Binder design against the bacterial UPF0102 protein H8696_03905

Target sequence: MSRMLKDVGDRGEALAAAYLESKGCRILARNFRTKMGELDIVAQEPGNRVVFVEVKTRRGNLYGSGAEAVTAAKQRHLLLAAEVFLSQRKLWDLPMRFDVVEITWRGDEPLIRHIENAFGA

Starting binder sequence: QPRFLIIDLARSQPSSRFRDFISAVLAYLLDPDDDDDDDDDDDFLFFDEDETFDKVIDKHFGGRRGIDRERYYRLFRRVVRLLRAQ

Structure prediction before any mutation:
């Protein structure tokens, strides 16, 4: 049971990465960890913008509308993790944003919802 | 545009050597290295600033002489204050 749920989450993140690549992004990192938090996917658009992507996985249509907001505490942790990532890669001067990719599973069928500029604007 | 307070501090530095030091501070404090015993929120918020600064600057510069330690100490403290404020 818990292995099944982990496998669904892993499939969601892999699907989000493939989706981002299909949009022309290059994946710079996955599961980048710091003591304060983890960046699910770090991507770079063809025009240089670095995009930090939080992947959310849902089941069914019980969670139909709207991305549930990333909490203020989570936002602070993601912001800090992004600062660590940018400092490690010396990416001081590129434009950046935070996105959410929401994947809703109906059985084995995924529905992808990409929310650009999900927070930090 | 997200508000990246530490990245903004790094951008304001007059040279890359200060930016590199900021990177070294962040790596020392936040790297989830293989020591997984006491790496939780309390380590980040509760440490001896002077001892930590000495470790970071000595690791970063090695034994290099002529380093303006007072200047780097002020930068270190600014980074720590920004981390604690977030």
């Amino acid at each position: 049971m818990s292995r099944m749920l982990k496998d669904v989450g892993d499939r969601g993140e892999a699907l989000a990465a493939a989706y981002l690549e299909s949009k022309g992004c290059r994946i710079l990192a996955r599961n980048f960890r710091t003591k304060m938090g983890e960046l699910d996917i770090v991507a770079q658009e063809p025009g240089n913008r670095v995009v930090f992507v939080e992947v959310k996985t849902r089941r069914g249509n019980l969670y139909g509308s709207g991305a549930e907001a990333v909490t203020a505490a989570k936002q602070r942790h993601l912001l800090l993790a992004a600062e660590v990532f940018l400092s490690q890669r010396k990416l001081w001067d590129l434009p950046m944003r935070f996105d959410v990719v929401e994947i809703t599973w109906r059985g084995d069928e995924p529905l992808i919802r990409h929310i650009e500029n999900a927070f930090g604007a | 545009q997200p508000r990246f307070l530490i990245i903004d501090l790094a951008r304001s530095q007059p040279s890359s050597r200060f930016r590199d030091f900021i990177s070294a501070v962040l790596a020392y404090l936040l790297d989830p290295d293989d020591d997984d015993d006491d790496d939780d929120d309390d380590d980040f918020l509760f440490f001896d600033e002077d001892e930590t600064f000495d470790k970071v600057i000595d690791k970063h510069f090695g034994g290099r002489r002529g380093i303006d330690r007072e200047r780097y100490y002020r930068l270190f403290r600014r980074v720590v204050r920004l981390l604690r404020a977030q």

All structures and binding outcomes here were predicted by computation and have no experimental backing.

1. Swapping Ile6 to Val and Ala10 to Gln, both in the binder's first helix, was predicted to weaken binding. Val6 kept isoleucine's packing and backbone hydrogen bond with target Glu83. Gln10 still packed on target Trp92 and added a hydrogen bond to Ser87, but binder Ser23, Asp39 and Leu83 lost packing. An added hydrogen bond need not improve a whole interface, and the starting design remained the incumbent.

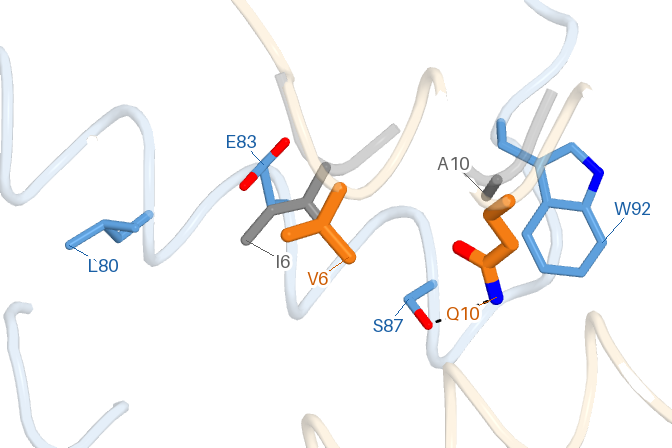
Ala10 to Gln and Ile6 to Val near target Glu83, Ser87 and Trp92, with old side chains gray, new ones orange and target residues blue. Dashes in these pictures mark polar contacts in a single prediction; the discussion ignores those that don't recur across predictions.

2. Modeled next were Asp20 to Gln and Leu29 to Trp in the binder's second helix, which appeared to impair binding. Trp29 added packing on target Lys35, but neutral Gln20 could not reproduce aspartate's salt bridge with target Lys90. Losing that charge pair was a plausible cost, although neither substitution was tested alone.

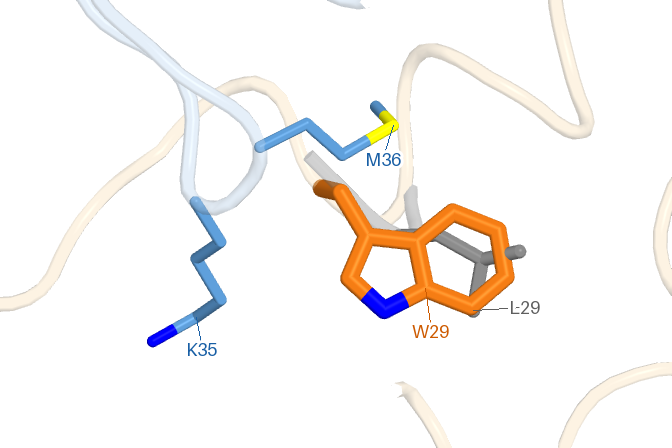
Leu29 to Trp near target Lys35 and Met36, with the old binder laid onto the new pose.

3. The binder was modified through Ser23 to Thr, Asp42 to Glu and Gln86 to Leu, and its predicted affinity fell sharply. In the second helix, Thr23 kept serine's hydrogen bond to the backbone of target Ser87, and loop residue Glu42 gained one to target His77. At the binder's C-terminus, Leu86 traded a hydrogen bond with target Glu83 for packing on Arg76 and Leu80. Binder Leu29 also lost its hydrogen bond to target Lys35.

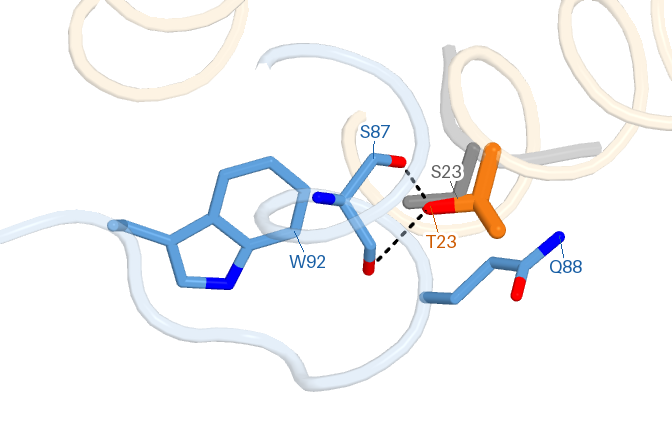
Ser23 to Thr beside target Ser87, Gln88 and Trp92.

4. With Ser23 to Thr, Leu75 to Ile and Gln86 to Leu, the computed interface was likely worse than the incumbent's. Position 75, in the fourth helix, had no steady target contact either way. Thr23 retained its bond to target Ser87, while Leu86, lacking glutamine's amide, again gave up the bond to target Glu83. That repeated loss suggested a cause, but the effects of Thr23 and Leu86 could not be separated.

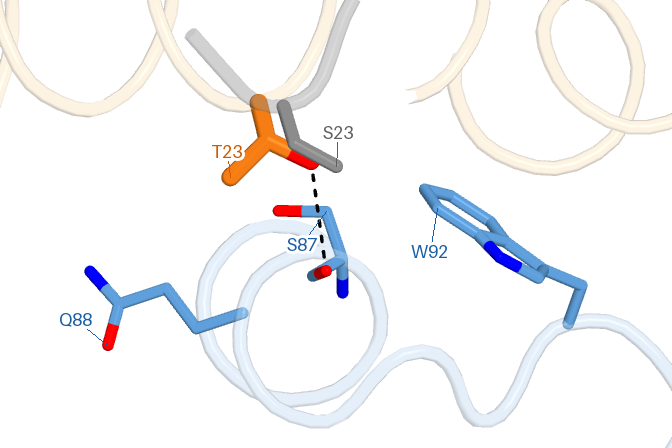
Ser23 to Thr with target Ser87, Gln88 and Trp92.

5. The variant with Phe4 to Leu and Ile6 to Val was predicted to be better able to bind. In the binder's N-terminal loop, Phe4 had packed on target Leu79, Ala82, Glu83, Leu86, Met96 and Phe98. Leu4 kept only Leu79, Glu83 and Met96, but binder Pro2 gained packing on target Leu79 and Phe119. Val6 preserved its contacts with target Glu83. The smaller side chains may have let the loop settle better on this largely hydrophobic patch, and this candidate became the incumbent.

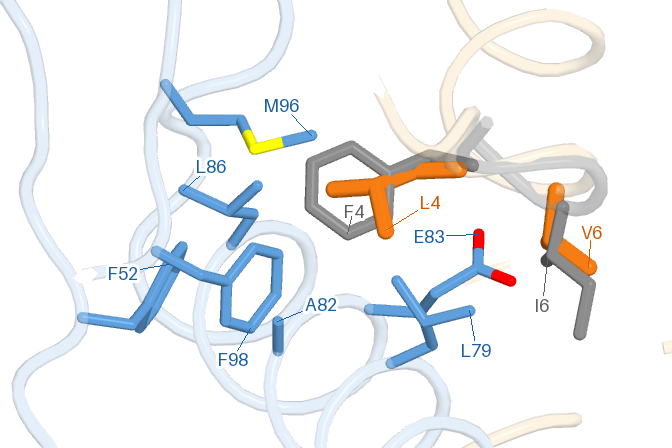
Phe4 to Leu and Ile6 to Val among target Leu79, Ala82, Glu83, Leu86, Met96 and Phe98.

6. For Pro2 to Val, Leu4 to Val and Leu30 to Tyr, computed affinity declined steeply. Neither valine reached target Leu79, and Val2 also lost Phe119, though it gained a backbone hydrogen bond with Gly120. In the second helix, Tyr30 added packing on target Met36 and Leu80 but lost leucine's backbone hydrogen bond with Lys35. Either end of the interface could have been responsible.

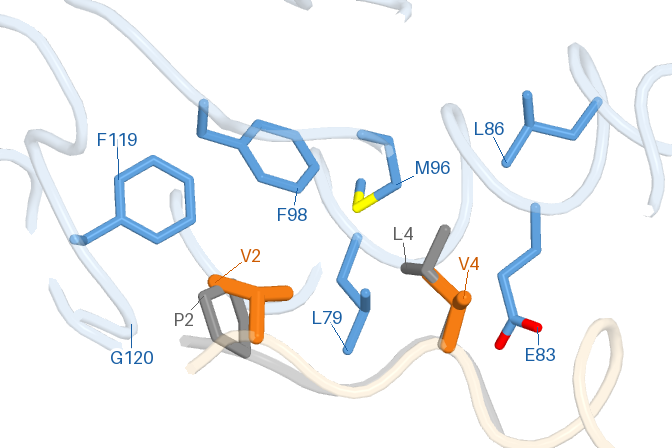
Pro2 to Val and Leu4 to Val near target Leu79, Met96, Phe98, Phe119 and Gly120.

7. Swapping Gln1 to Arg, Leu4 to Phe and Phe44 to Leu was expected to leave a weaker binder. Position 1 only grazed the target either way, and loop position 44 still packed on target Met36. The restored Phe4 regained target Ala82 and Phe98, while binder Pro2 lost Leu79 and Phe119. This mirrored candidate 5, suggesting that the ring made its extra contacts at its neighbor's expense.

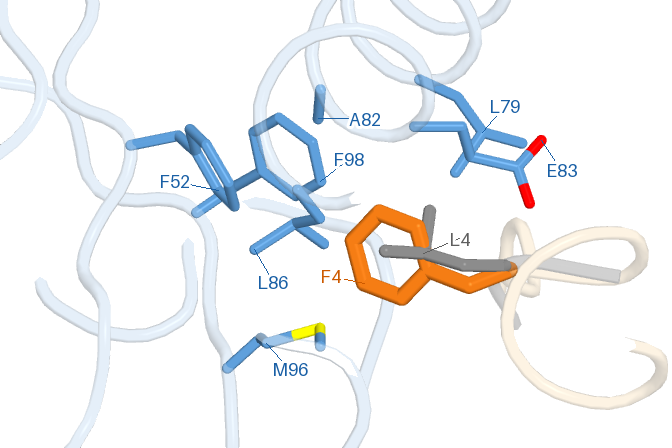
Leu4 to Phe among target Leu79, Ala82, Glu83, Met96 and Phe98.

8. The next model carried Leu4 to Gln and Asp36 to Val, which appeared to impair binding severely. Loop position 36 had no steady target contact before or after. Gln4 lost all of leucine's packing, and binder Pro2 lost target Phe98 and Phe119. Burying a polar amide among hydrophobic groups is costly, which probably loosened this end of the binder.

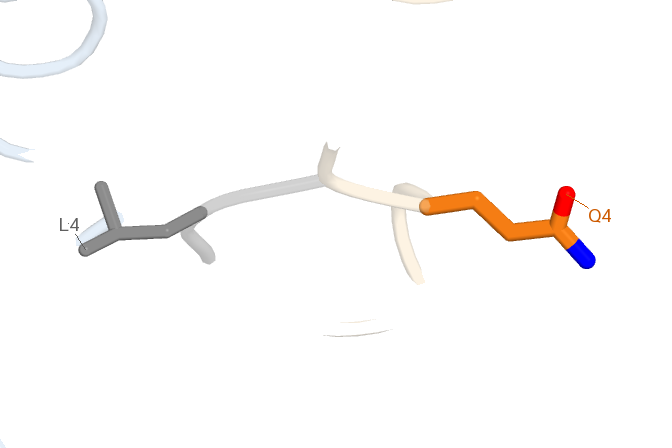
Leu4 to Gln, with the old binder laid onto the new pose and no target residue close enough to draw.

9. Through Pro32 to Glu and Asp36 to Ser, the loop after the binder's second helix was altered, and predicted affinity held steady. Glu32 kept proline's packing on target Arg33 and Thr34 and added a salt bridge with Arg33, while Ser36 made no steady contact. Exposed charge pairs compete with water, which may explain the lack of gain. The incumbent was retained.

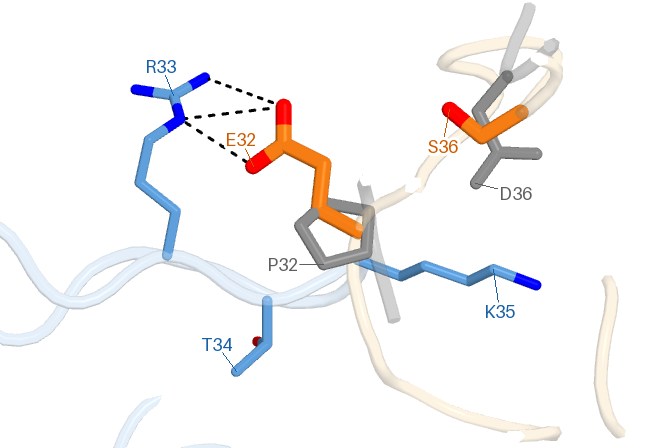
Pro32 to Glu and Asp36 to Ser near target Arg33, Thr34 and Lys35.

10. With Arg19 to Gln and Leu29 to Arg, both in the second helix, the computed interface was far poorer than the incumbent's. No reliable binding arrangement emerged, so the new contacts could not be read. Arg19 had packed on target Trp92 and formed a salt bridge with Asp93, and Leu29 had hydrogen-bonded to target Lys35 through the backbone. Losing the bridge, or placing a positive charge near that lysine, might have been to blame.

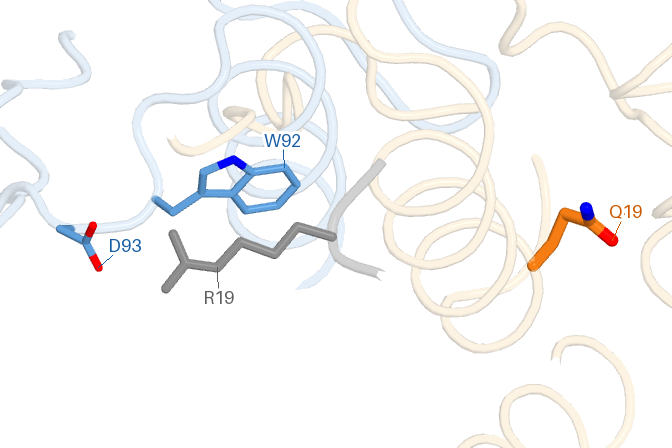
Arg19 to Gln near target Trp92 and Asp93, with the variant laid onto the earlier design's pose.

11. The variant with Pro32 to Glu, Asp42 to Glu and Lys59 to Arg was predicted to be about as able to bind as the incumbent, which stayed. Glu32 again paired with target Arg33 without evident benefit. The other substitutions, in a loop and the third helix, preserved charge and made no steady target contact.

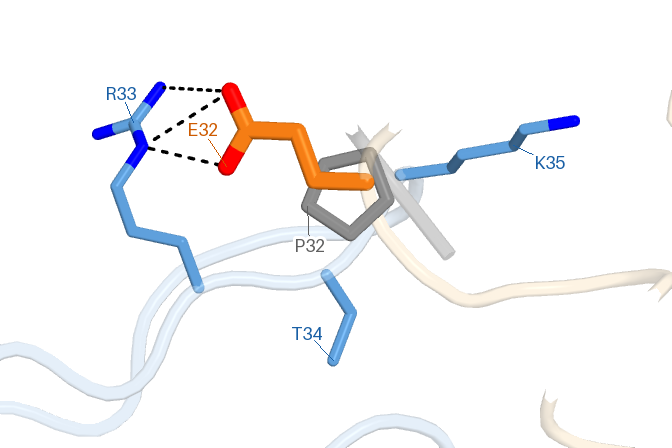
Pro32 to Glu beside target Arg33, Thr34 and Lys35.

12. For Leu4 to Arg, Asp20 to Glu and Asp42 to Glu, modeled affinity dropped greatly. Glu20 kept the salt bridge with target Lys90, and Glu42 made no steady contact. Arg4 lost leucine's hold on the hydrophobic patch, while binder Pro2 lost target Leu79, Phe98 and Phe119. Together with candidate 8, this suggested that position 4 needed a nonpolar side chain.

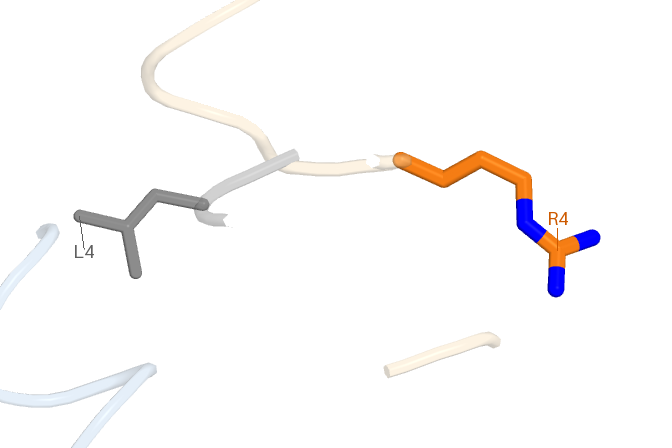
Leu4 to Arg, with the old binder laid onto the new pose and no target residue near enough to show.

13. Swapping in Asp31 to Leu, Pro32 to Glu and Asp36 to Ala gave a binder predicted to be stronger. At the end of the second helix, Asp31 had only brushed target Lys35, whereas Leu31 packed on Thr34, Val84 and Gln88. Glu32 now made a backbone hydrogen bond to target Lys35, binder Ser23 gained hydrogen bonds to target Gln88, and Ala36 made no steady contact. Since Glu32 had brought no gain earlier, hydrophobic packing by Leu31 was the likeliest explanation, though it was never isolated. This candidate became the incumbent.

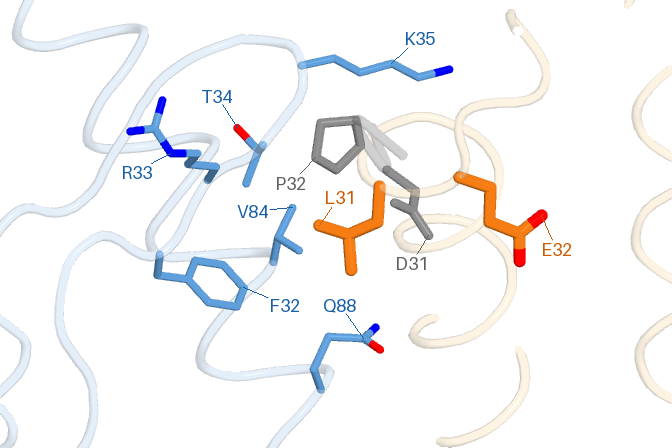
Asp31 to Leu and Pro32 to Glu near target Arg33, Thr34, Lys35, Val84 and Gln88.

14. Modeled in the first helix were Leu5 to His and Ile7 to Arg, which appeared to leave binding unaffected. Both kept their backbone hydrogen bonds to target Glu83, which need no particular side chain. Arg7 gave up packing on target Glu83 and Leu86 but hydrogen-bonded to the backbone of Trp92 and Leu94. Gains and losses seemingly balanced, and the incumbent stayed.

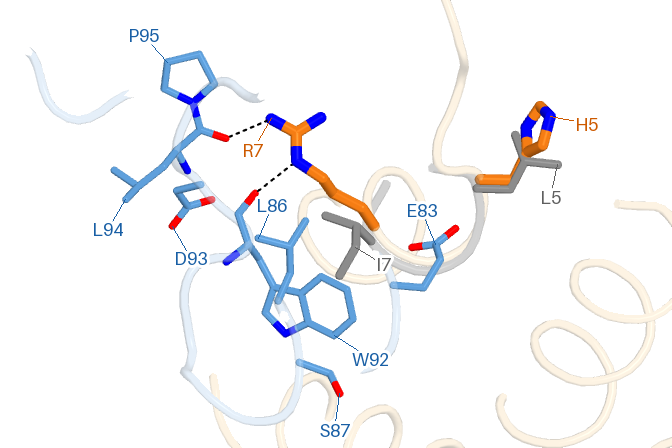
Ile7 to Arg and Leu5 to His near target Glu83, Leu86, Trp92 and Leu94.

15. The binder was changed through Ala10 to Val and Arg19 to Leu, and its expected affinity fell a long way. Val10 still packed on target Trp92, but Leu19 hardly reached that ring and could not form arginine's salt bridge with Asp93. As in candidate 10, removing Arg19 accompanied a large decline, although the bulkier Val10 may have contributed.

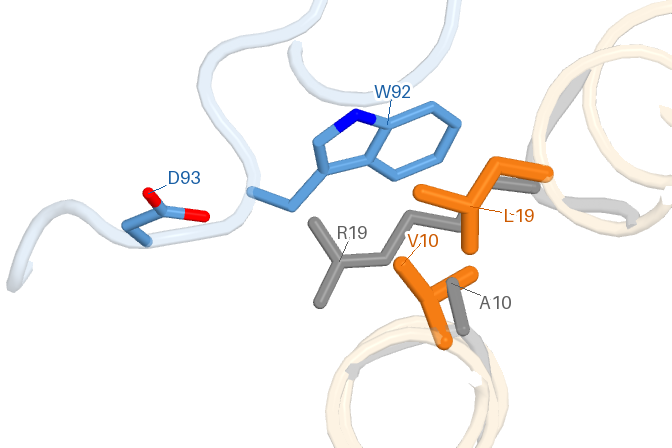
Arg19 to Leu and Ala10 to Val beside target Trp92 and Asp93.

16. With Tyr28 to Phe, Leu29 to Tyr and Leu30 to Phe, the computed interface was likely equal to the incumbent's. Positions 28 and 29 still only skimmed target Lys35. Phe30 added packing on target Met36 and kept both the contact with Val84 and the backbone bond with Lys35, which Tyr30 had lost. These rings were tolerated without evident gain and were not carried forward.

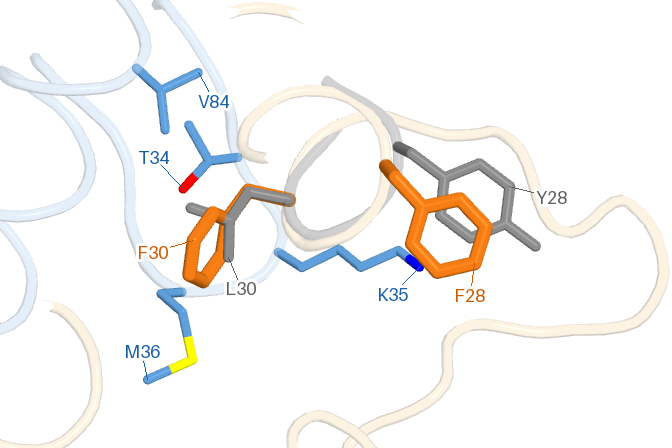
Leu30 to Phe and Tyr28 to Phe near target Thr34, Lys35, Met36 and Val84.

The best design by prediction was candidate 13, which differed from the start by Phe4 to Leu, Ile6 to Val, Asp31 to Leu, Pro32 to Glu and Asp36 to Ala.

Final binder sequence: QPRLLVIDLARSQPSSRFRDFISAVLAYLLLEDDDADDDDDDDFLFFDEDETFDKVIDKHFGGRRGIDRERYYRLFRRVVRLLRAQ

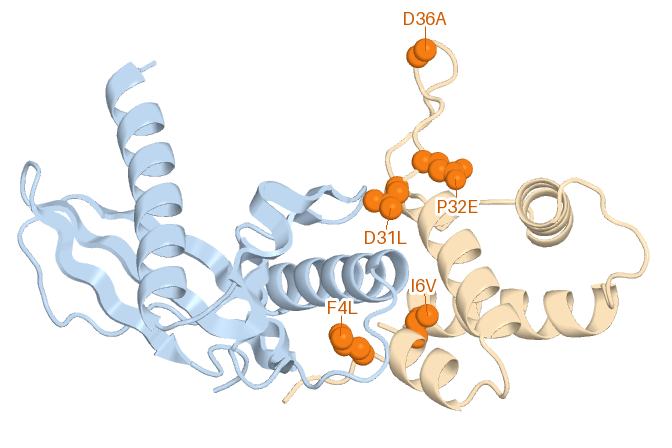
The whole final complex, with the target pale blue, the binder pale orange and side chains that differ from the start as orange spheres.

The predictions favored binder Pro2 and a medium-sized hydrophobic Leu4 on the target patch around Leu79, Met96, Phe98 and Phe119, with the backbone of binder residues 5 to 7 hydrogen-bonded to target Glu83. Around target Trp92, they favored a small Ala10 and a long, positive Arg19 reaching target Asp93, with an acidic residue at binder position 20 facing target Lys90. Hydrophobic side chains at binder positions 30 and 31 suited target Val84, with backbone bonds to Lys35 alongside. On less separable evidence, binder Ser23 and Gln86 were worth keeping as polar partners for target Ser87 and Glu83. The main things to avoid were a polar or charged residue at position 4, loss of Arg19, and new contacts made at the expense of existing ones.